An aspartate near the end of a helix, with alanines and leucines for neighbours, marks this site on 4-oxalocrotonate tautomerase. The binder is a nanobody, numbered sequentially along its chain. All structures here are computed, and every effect on binding is a prediction, not a measurement.

Target: MPIIQVKFATPAPVAPAPKAIAETVVRLTAEILRKRPDLTAVTIDEVPATHWFVAGPSLAEQGKASFFLDIKIVDGTNTKDEKAAYVAAIFAAMADLLGDLHPESYVYVHDVRAEAYGFGGRTQEHRYIAGRLSQAA

Starting nanobody: QVQLQESGGGLVQAGGSLRLSCAGSGRSLSEFMVAWFRQAPGKEREFVSSILRVGDITVYRDSVKGRFTIARDNAANAVYLQMNSLKPEDTAVYYCAARSSNSLKYYWGQGTQVTVSS

The two are predicted to dock like this:
């Protein structure tokens, strides 16, 4: 049940539609991290390329695009191999969407304790325990 | 450099179908994200659909989802847009565009006219 934050910048005159980014990210999150699309939330912010700096100069000065993606998942639900595959796939897909990515474009996968993460007013630990109790036989 | 040529446009009755083709030359379209855009008279050019290089992931604008299908044929060096259940609102010049992951620049075709009569 991840929440995903994407920020991106491009000096190109036409940026990808936010929905194109969101649908791509949701699909890769489902295929690689095995998270349900109907329980995945994505927010997308475009940052002006004049306000995104890497190694000194702005992306506008470099003529490059960049992004960072921050995903929060419940700890212990994905392996390091799945995370590595996700990092690689997101970078490649964002290169398709944005073009000419700066290599310092970041994907952060945050393992969060189930008692410290929740949606709909309940922790993920609560939802896990409630699900186990409903299946108790 | 890649050159793009659209074909398959024309006049069709509402509810009908058309298949647009985007033929690539100079380079393989497998190296590119390929997109369709459209522009109606007096309106800005708008995104319709794309197919990514990565996993052939497809993306659609909401108003065409379920009616249009984008597909890649690397053997033919082409990308197609199958347009079903056409509406008068789909009337526009349709443009094929390609971009490599190494560029911010789109390569554009000349466009093909699609006219949907009521």
């Amino acid at each position: 049940m991840p929440i995903i934050q994407v920020k991106f910048a491009t000096p190109a005159p036409v940026a990808p539609a936010p929905k194109a980014i969101a649908e791509t990210v949701v699909r890769l999150t489902a295929e690689i991290l095995r998270k349900r699309p109907d329980l995945t939330a994505v927010t997308i912010d475009e940052v002006p390329a004049t306000h995104w700096f890497v190694a000194g100069p702005s992306l506008a000065e470099q003529g490059k695009a960049s992004f960072f993606l921050d995903i929060k998942i419940v700890d212990g639900t994905n392996t390091k191999d799945e995370k590595a595959a996700y990092v690689a796939a997101i970078f490649a897909a964002m290169a398709d969407l944005l073009g000419d990515l700066h290599p310092e474009s970041y994907v952060y996968v945050h393992d969060v304790r189930a008692e410290a993460y929740g949606f709909g007013g309940r922790t993920q630990e609560h939802r896990y325990i409630a699900g186990r109790l409903s299946q108790a036989a | 450099q890649v050159q793009l040529q659209e074909s398959g446009g024309g006049l069709v009755q509402a509810g009908g179908s058309l298949r647009l083709s985007c033929a690539g030359s100079g380079r393989s379209l497998s190296e590119f994200m390929v997109a369709w855009f459209r522009q109606a008279p007096g309106k800005e050019r708008e995104f319709v659909s794309s197919i990514l290089r990565v996993g052939d992931i497809t993306v659609y604008r909401d108003s065409v989802k379920g009616r249009f299908t984008i597909a890649r044929d690397n053997a033919a060096n082409a990308v197609y847009l199958q347009m079903n259940s056409l509406k008068p609102e789909d009337t526009a010049v349709y443009y094929c565009a390609a971009r490599s992951s190494n560029s911010l620049k789109y390569y554009w075709g000349q466009g093909t006219q699609v006219t949907v009569s009521s």

That aspartate is the target's D96, and all three CDR loops of the binder reach it or its neighbours. CDR2 also lies against a second target helix, which carries A20, R27 and L28. There the binder's framework residues D62 and K65 form salt bridges with the target's K19 and E23. Each mutation below is made in the binder, on the best design so far.

## Mutant 1: N102→D

N102, in CDR3, only grazes the target's D100. Following N102→D, the target is predicted to be bound about as well as by the starting design, which is retained. The aspartate grazes D100 too, probably too lightly for the like charges to matter here.

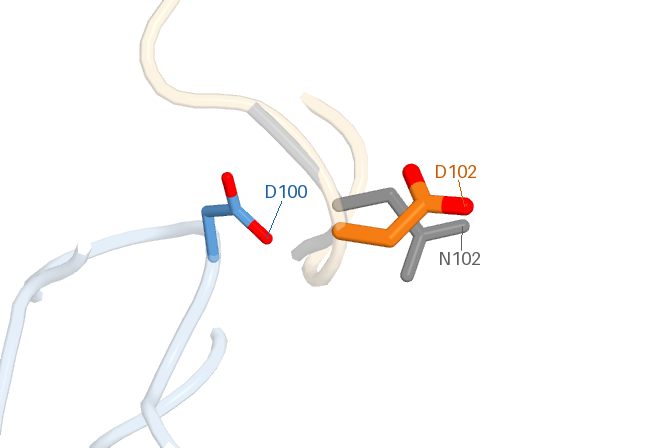
N102→D near the target's D100, with the old side chain in gray, the new one in orange and target residues in blue. Here and below, any dashes link polar atoms that lie close in one sampled model; the text goes by what most predictions agree on, which may be fewer bonds.

## Mutant 2: R99→W

R99, in CDR3, hydrogen-bonds to the target's backbone at D96 and L97 and rests against L98 and G99. The R99→W variant is predicted to bind far worse and is dropped. No reliable pose emerges. Arginine suits the exposed carbonyls at a helix end, and a rigid indole probably cannot reproduce its reach and hydrogen bonding.

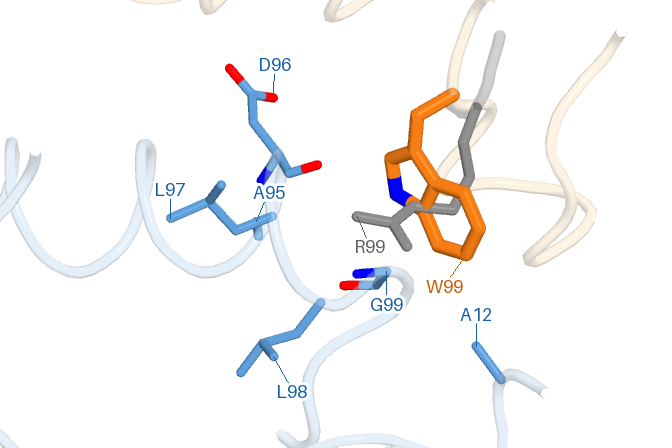
R99→W with the target's A12 and A95 through G99.

## Mutant 3: L52→R

L52, in CDR2, lies against the target's D96 and L97. The model suggests that L52→R leaves affinity far lower than before, so leucine stays. The complex cannot be modelled with confidence. A nearby aspartate might seem to invite arginine, but a long, charged side chain may not fit where leucine does.

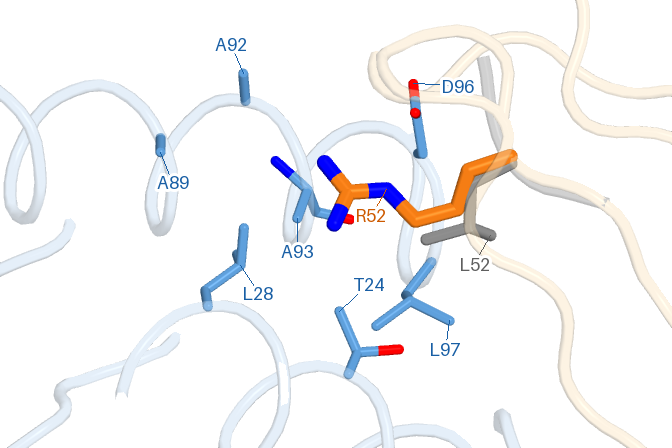
L52→R laid onto the earlier design's pose, with target residues including L28, A93, D96 and L97.

## Mutant 4: S100→R

The binder's S100, in CDR3, just brushes the target's G99. Due to S100→R, the predicted interaction is undermined, and the mutation is discarded. The arginine finds no steady partner, while the binder's R99 loses touch with L98, and its L104 with A12. The larger residue may be shifting the loop.

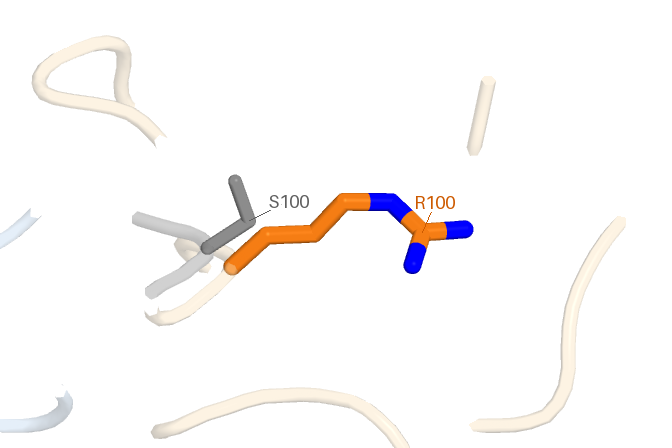
S100→R, with no target residue close enough to be drawn.

## Mutant 5: L104→F

L104, in CDR3, sits against the target's loop residues P11, A12, G99 and D100. Following L104→F, the target is predicted to be bound better, and this mutant becomes the best design so far.

Phenylalanine keeps those partners and adds the target's K64 and A65. Its broad ring probably covers the surface between these loops more fully. Elsewhere, the binder's D62 no longer sits near the like-charged E23, and its R99 comes away from L98.

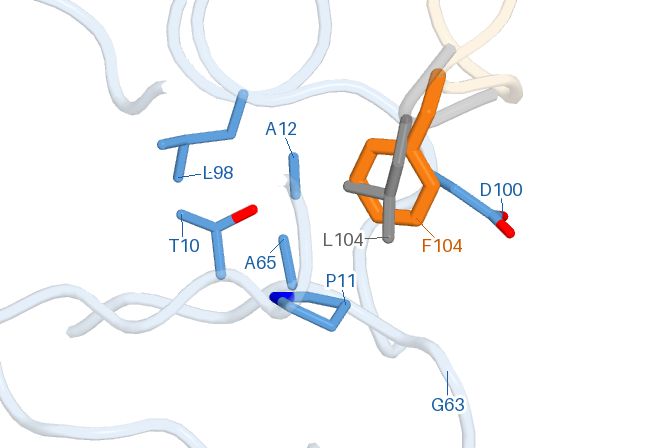
L104→F with target residues including P11, A12, A65, L98 and D100.

## Mutant 6: S101→L

S101, in CDR3, touches the target's A95 and makes a backbone-to-backbone hydrogen bond with D100. The S101→L variant binds far worse in the prediction and is set aside. It has no trustworthy pose. Backbone pairing needs a close approach, which the bulkier leucine probably obstructs.

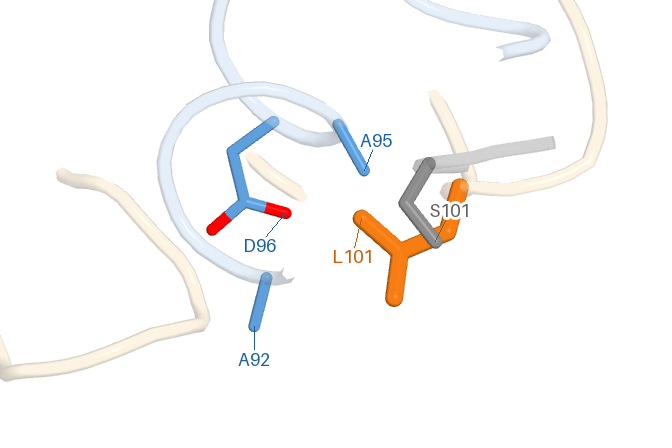
S101→L laid onto the earlier design's pose, with the target's A92, A95 and D96.

## Mutant 7: V54→E

V54, in CDR2, rests on the target's A92 and A93, and its backbone hydrogen-bonds to D96. The model suggests that V54→E leaves affinity far lower, so valine remains.

Glutamate keeps these contacts and even reaches A89. However, it brings a negative charge to a patch of alanines beside the acidic D96, which probably costs both desolvation and repulsion. Touching more of the target need not help.

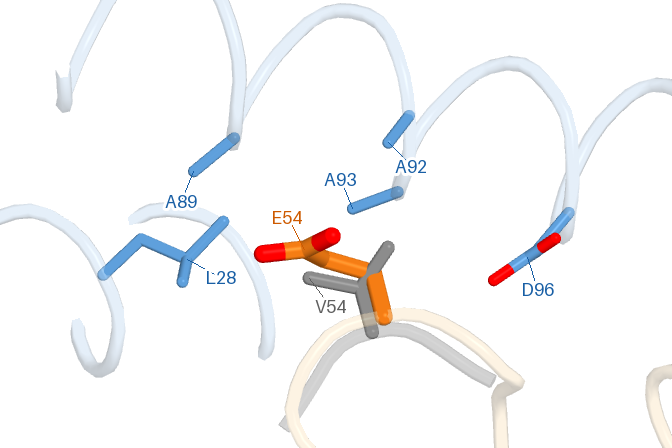
V54→E with the target's L28, A89, A92, A93 and D96.

## Mutant 8: R99→L

In the best design so far, R99 hydrogen-bonds to the target's backbone at D96. Due to R99→L, the computed interaction is badly undermined, and arginine is kept. No dependable pose is found. With both leucine and tryptophan faring badly, the position seems to need arginine's polar tip, for which hydrophobic bulk is no substitute.

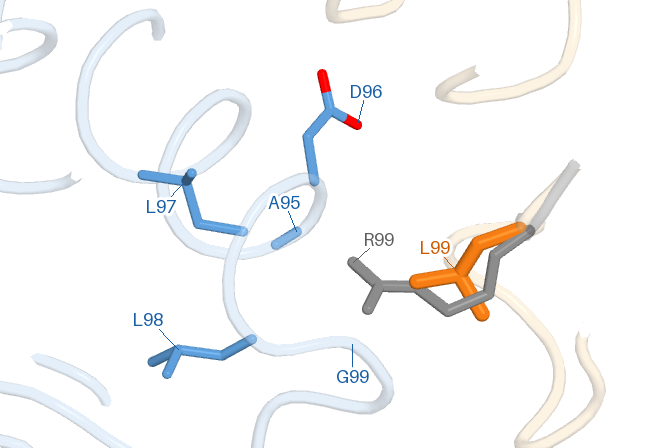
R99→L laid onto the earlier design's pose, with the target's A95 through G99.

## Mutant 9: L52→F

L52 still contacts the target's D96 and L97. Following L52→F, the target is expected to be bound far worse, and the mutation is abandoned. The placement of the binder becomes uncertain. Phenylalanine is hydrophobic and arginine charged, but both are larger than leucine, so limited room is the simplest inference.

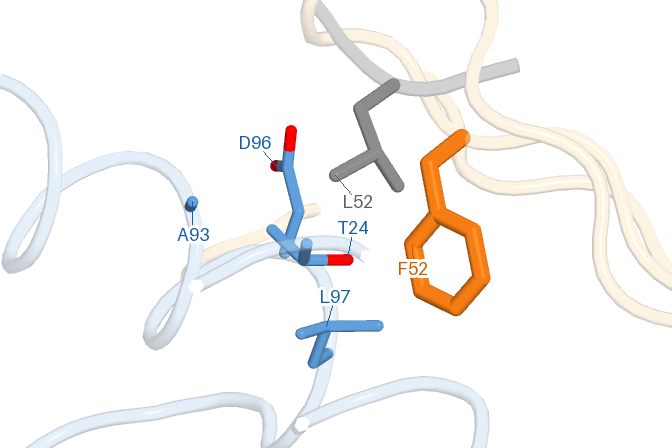
L52→F with the target's T24, A93, D96 and L97.

## Mutant 10: G55→L

G55, in CDR2, has no lasting contact with the target. The G55→L variant is predicted to bind better and, with F104 already in place, becomes the best design so far.

Leucine lies against the target's L28 and E31, probably burying nonpolar surface that glycine leaves open. Even a glutamate offers such surface along its stem. The binder's D62 loses its packing against K19, though not the salt bridge.

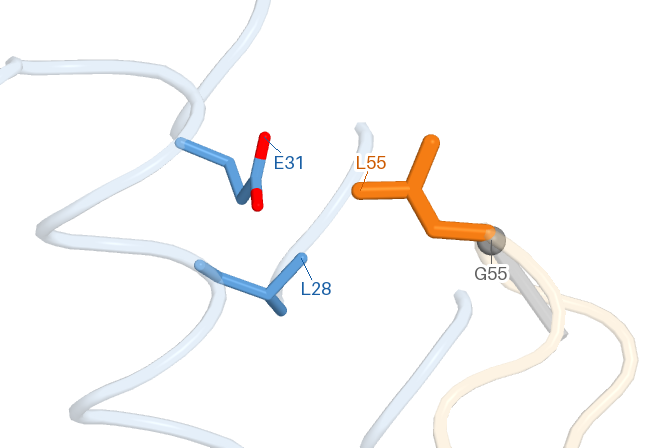
G55→L with the target's L28 and E31.

## Mutant 11: N102→D

This mutation returns in a binder carrying F104 and L55, where N102 still only grazes the target's D100. The model suggests that N102→D now leaves affinity lower than before, so asparagine stays.

The aspartate makes no steady contact. The binder's R53 loses its packing on D96, V54 its hydrogen bond to D96, and R99 its hydrogen bond to the L97 backbone. These losses suggest a shifted pose, though they do not explain why the same mutation was tolerated earlier.

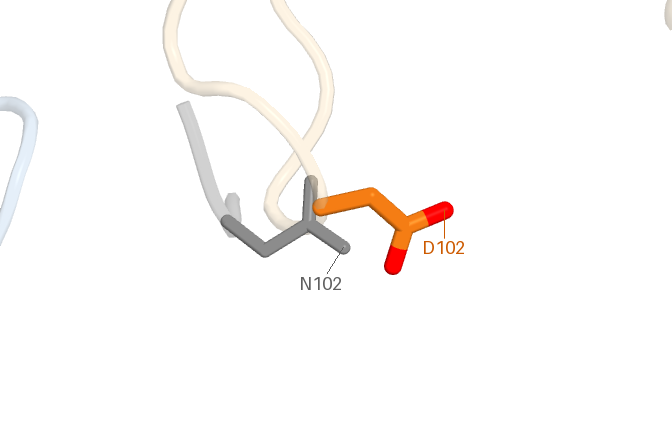
N102→D with the old binder laid onto the new pose and no target residue close enough to be drawn.

## Mutant 12: M33→V

M33, in CDR1, leans on the target's D96. Due to M33→V, the predicted interaction is reinforced, giving a new best design so far.

Valine still touches D96. The binder's S101 gains a hydrogen bond to that aspartate, while R99 loses its bond to the L97 backbone. The shorter side chain may let CDR3 settle differently around D96.

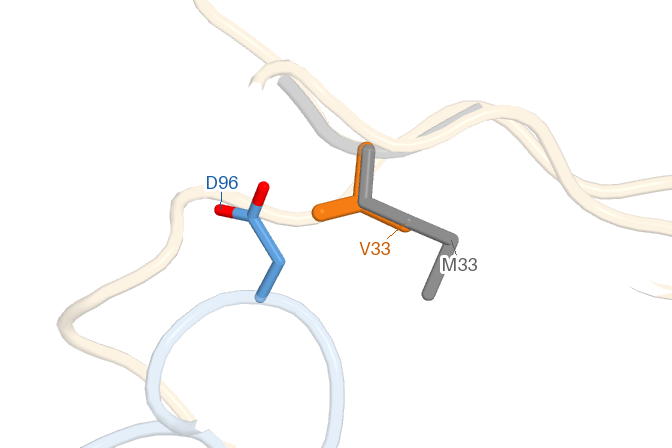
M33→V with the target's D96.

## Mutant 13: S103→Y

S103, in CDR3, makes glancing contact with the target's G99 and D100. Following S103→Y, the target is predicted to be bound worse, and serine is retained. Tyrosine touches the same residues just as lightly, so the ring gains no evident packing. The contacts do not account for the decline.

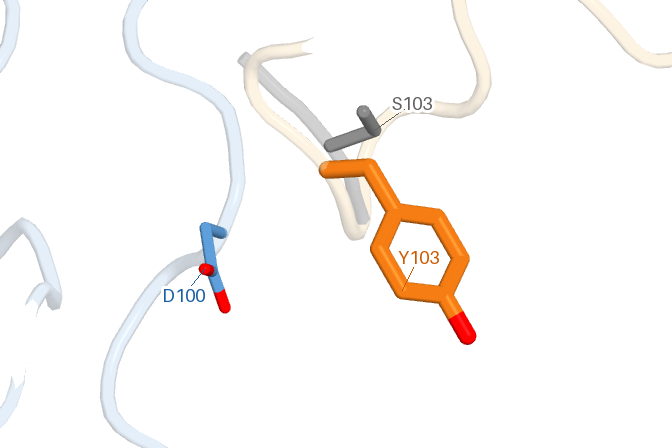
S103→Y with the target's D100.

## Mutant 14: S28→P

The binder's S28, in CDR1, has no stable contact with the target. The S28→P variant shows no real gain or loss in predicted binding and is not carried forward. Proline also stays clear of the target, and any stiffening of the loop seems to matter little.

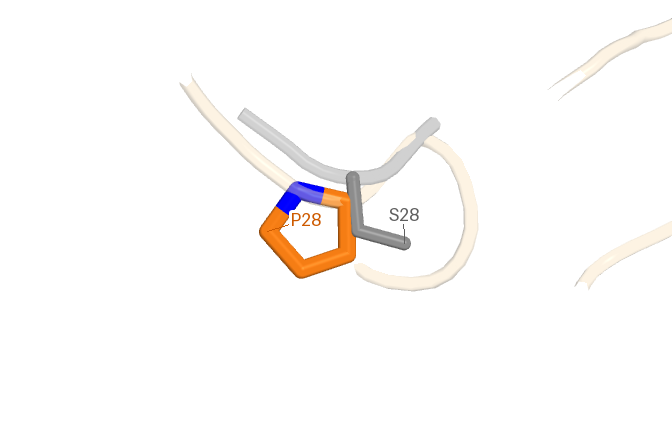
S28→P, with no target residue near enough to be drawn.

## Mutant 15: R53→H

R53, in CDR2, engages the target's D96 through packing, a backbone hydrogen bond and a salt bridge. The model suggests that R53→H leaves affinity far lower, so arginine remains. Histidine preserves the packing and the hydrogen bond but not the salt bridge. It is shorter and mostly neutral, which points to the charge pair as the important loss.

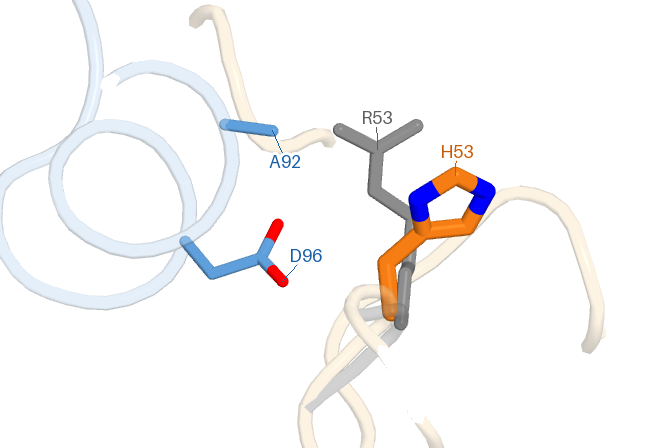
R53→H with the target's A92 and D96.

## Mutant 16: L55→V

L55 rests against the target's L28 and E31. Due to L55→V, the modelled interaction is severely undermined, and leucine is kept. Valine only skims R27, L28 and E31. Like glycine, it probably lacks the reach to pack there, and its branching next to the backbone may also strain the loop.

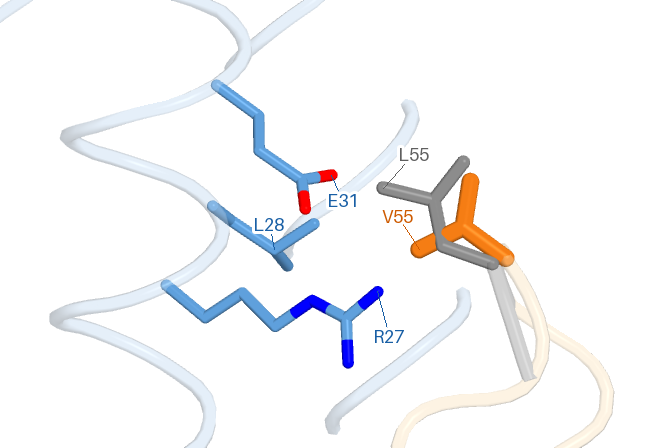
L55→V with the target's R27, L28 and E31.

## What this target wants

The best design overall carries M33→V/G55→L/L104→F. It is predicted to bind far better than the starting nanobody, with a confidently modelled interface.

Final nanobody: QVQLQESGGGLVQAGGSLRLSCAGSGRSLSEFVVAWFRQAPGKEREFVSSILRVLDITVYRDSVKGRFTIARDNAANAVYLQMNSLKPEDTAVYYCAARSSNSFKYYWGQGTQVTVSS

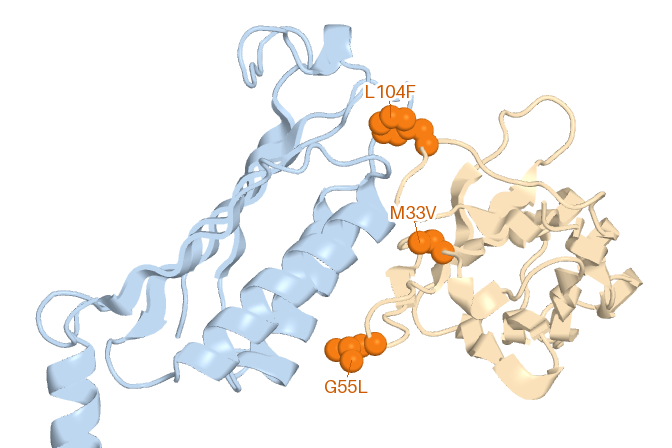
The whole final complex, with the target in pale blue, the binder in pale orange and the side chains that differ from the start as orange spheres.

The predictions favor a binder organised around the target's D96. Binder position 53 calls for arginine to pair with its charge, and position 99 for arginine to hydrogen-bond to its backbone. A small serine at 101 and a compact valine at 33 fit alongside.

Around this polar centre, the predictions favor hydrophobic side chains of the proper size: leucine at 52 against the target's L97, valine at 54 on A92 and A93, leucine at 55 reaching L28 and E31, and phenylalanine at 104 across the loops bearing P11, A65 and G99. The binder's I57, V59, D62 and K65 line the other helix, but their contributions are untested.

The changes to avoid, on these predictions, are extra bulk at 52 or 101, a negative charge at 54, a shorter side chain at 55, and the loss of either arginine. Nor do they favor arginine at 100, aspartate at 102 or tyrosine at 103, where CDR3 hardly meets the target.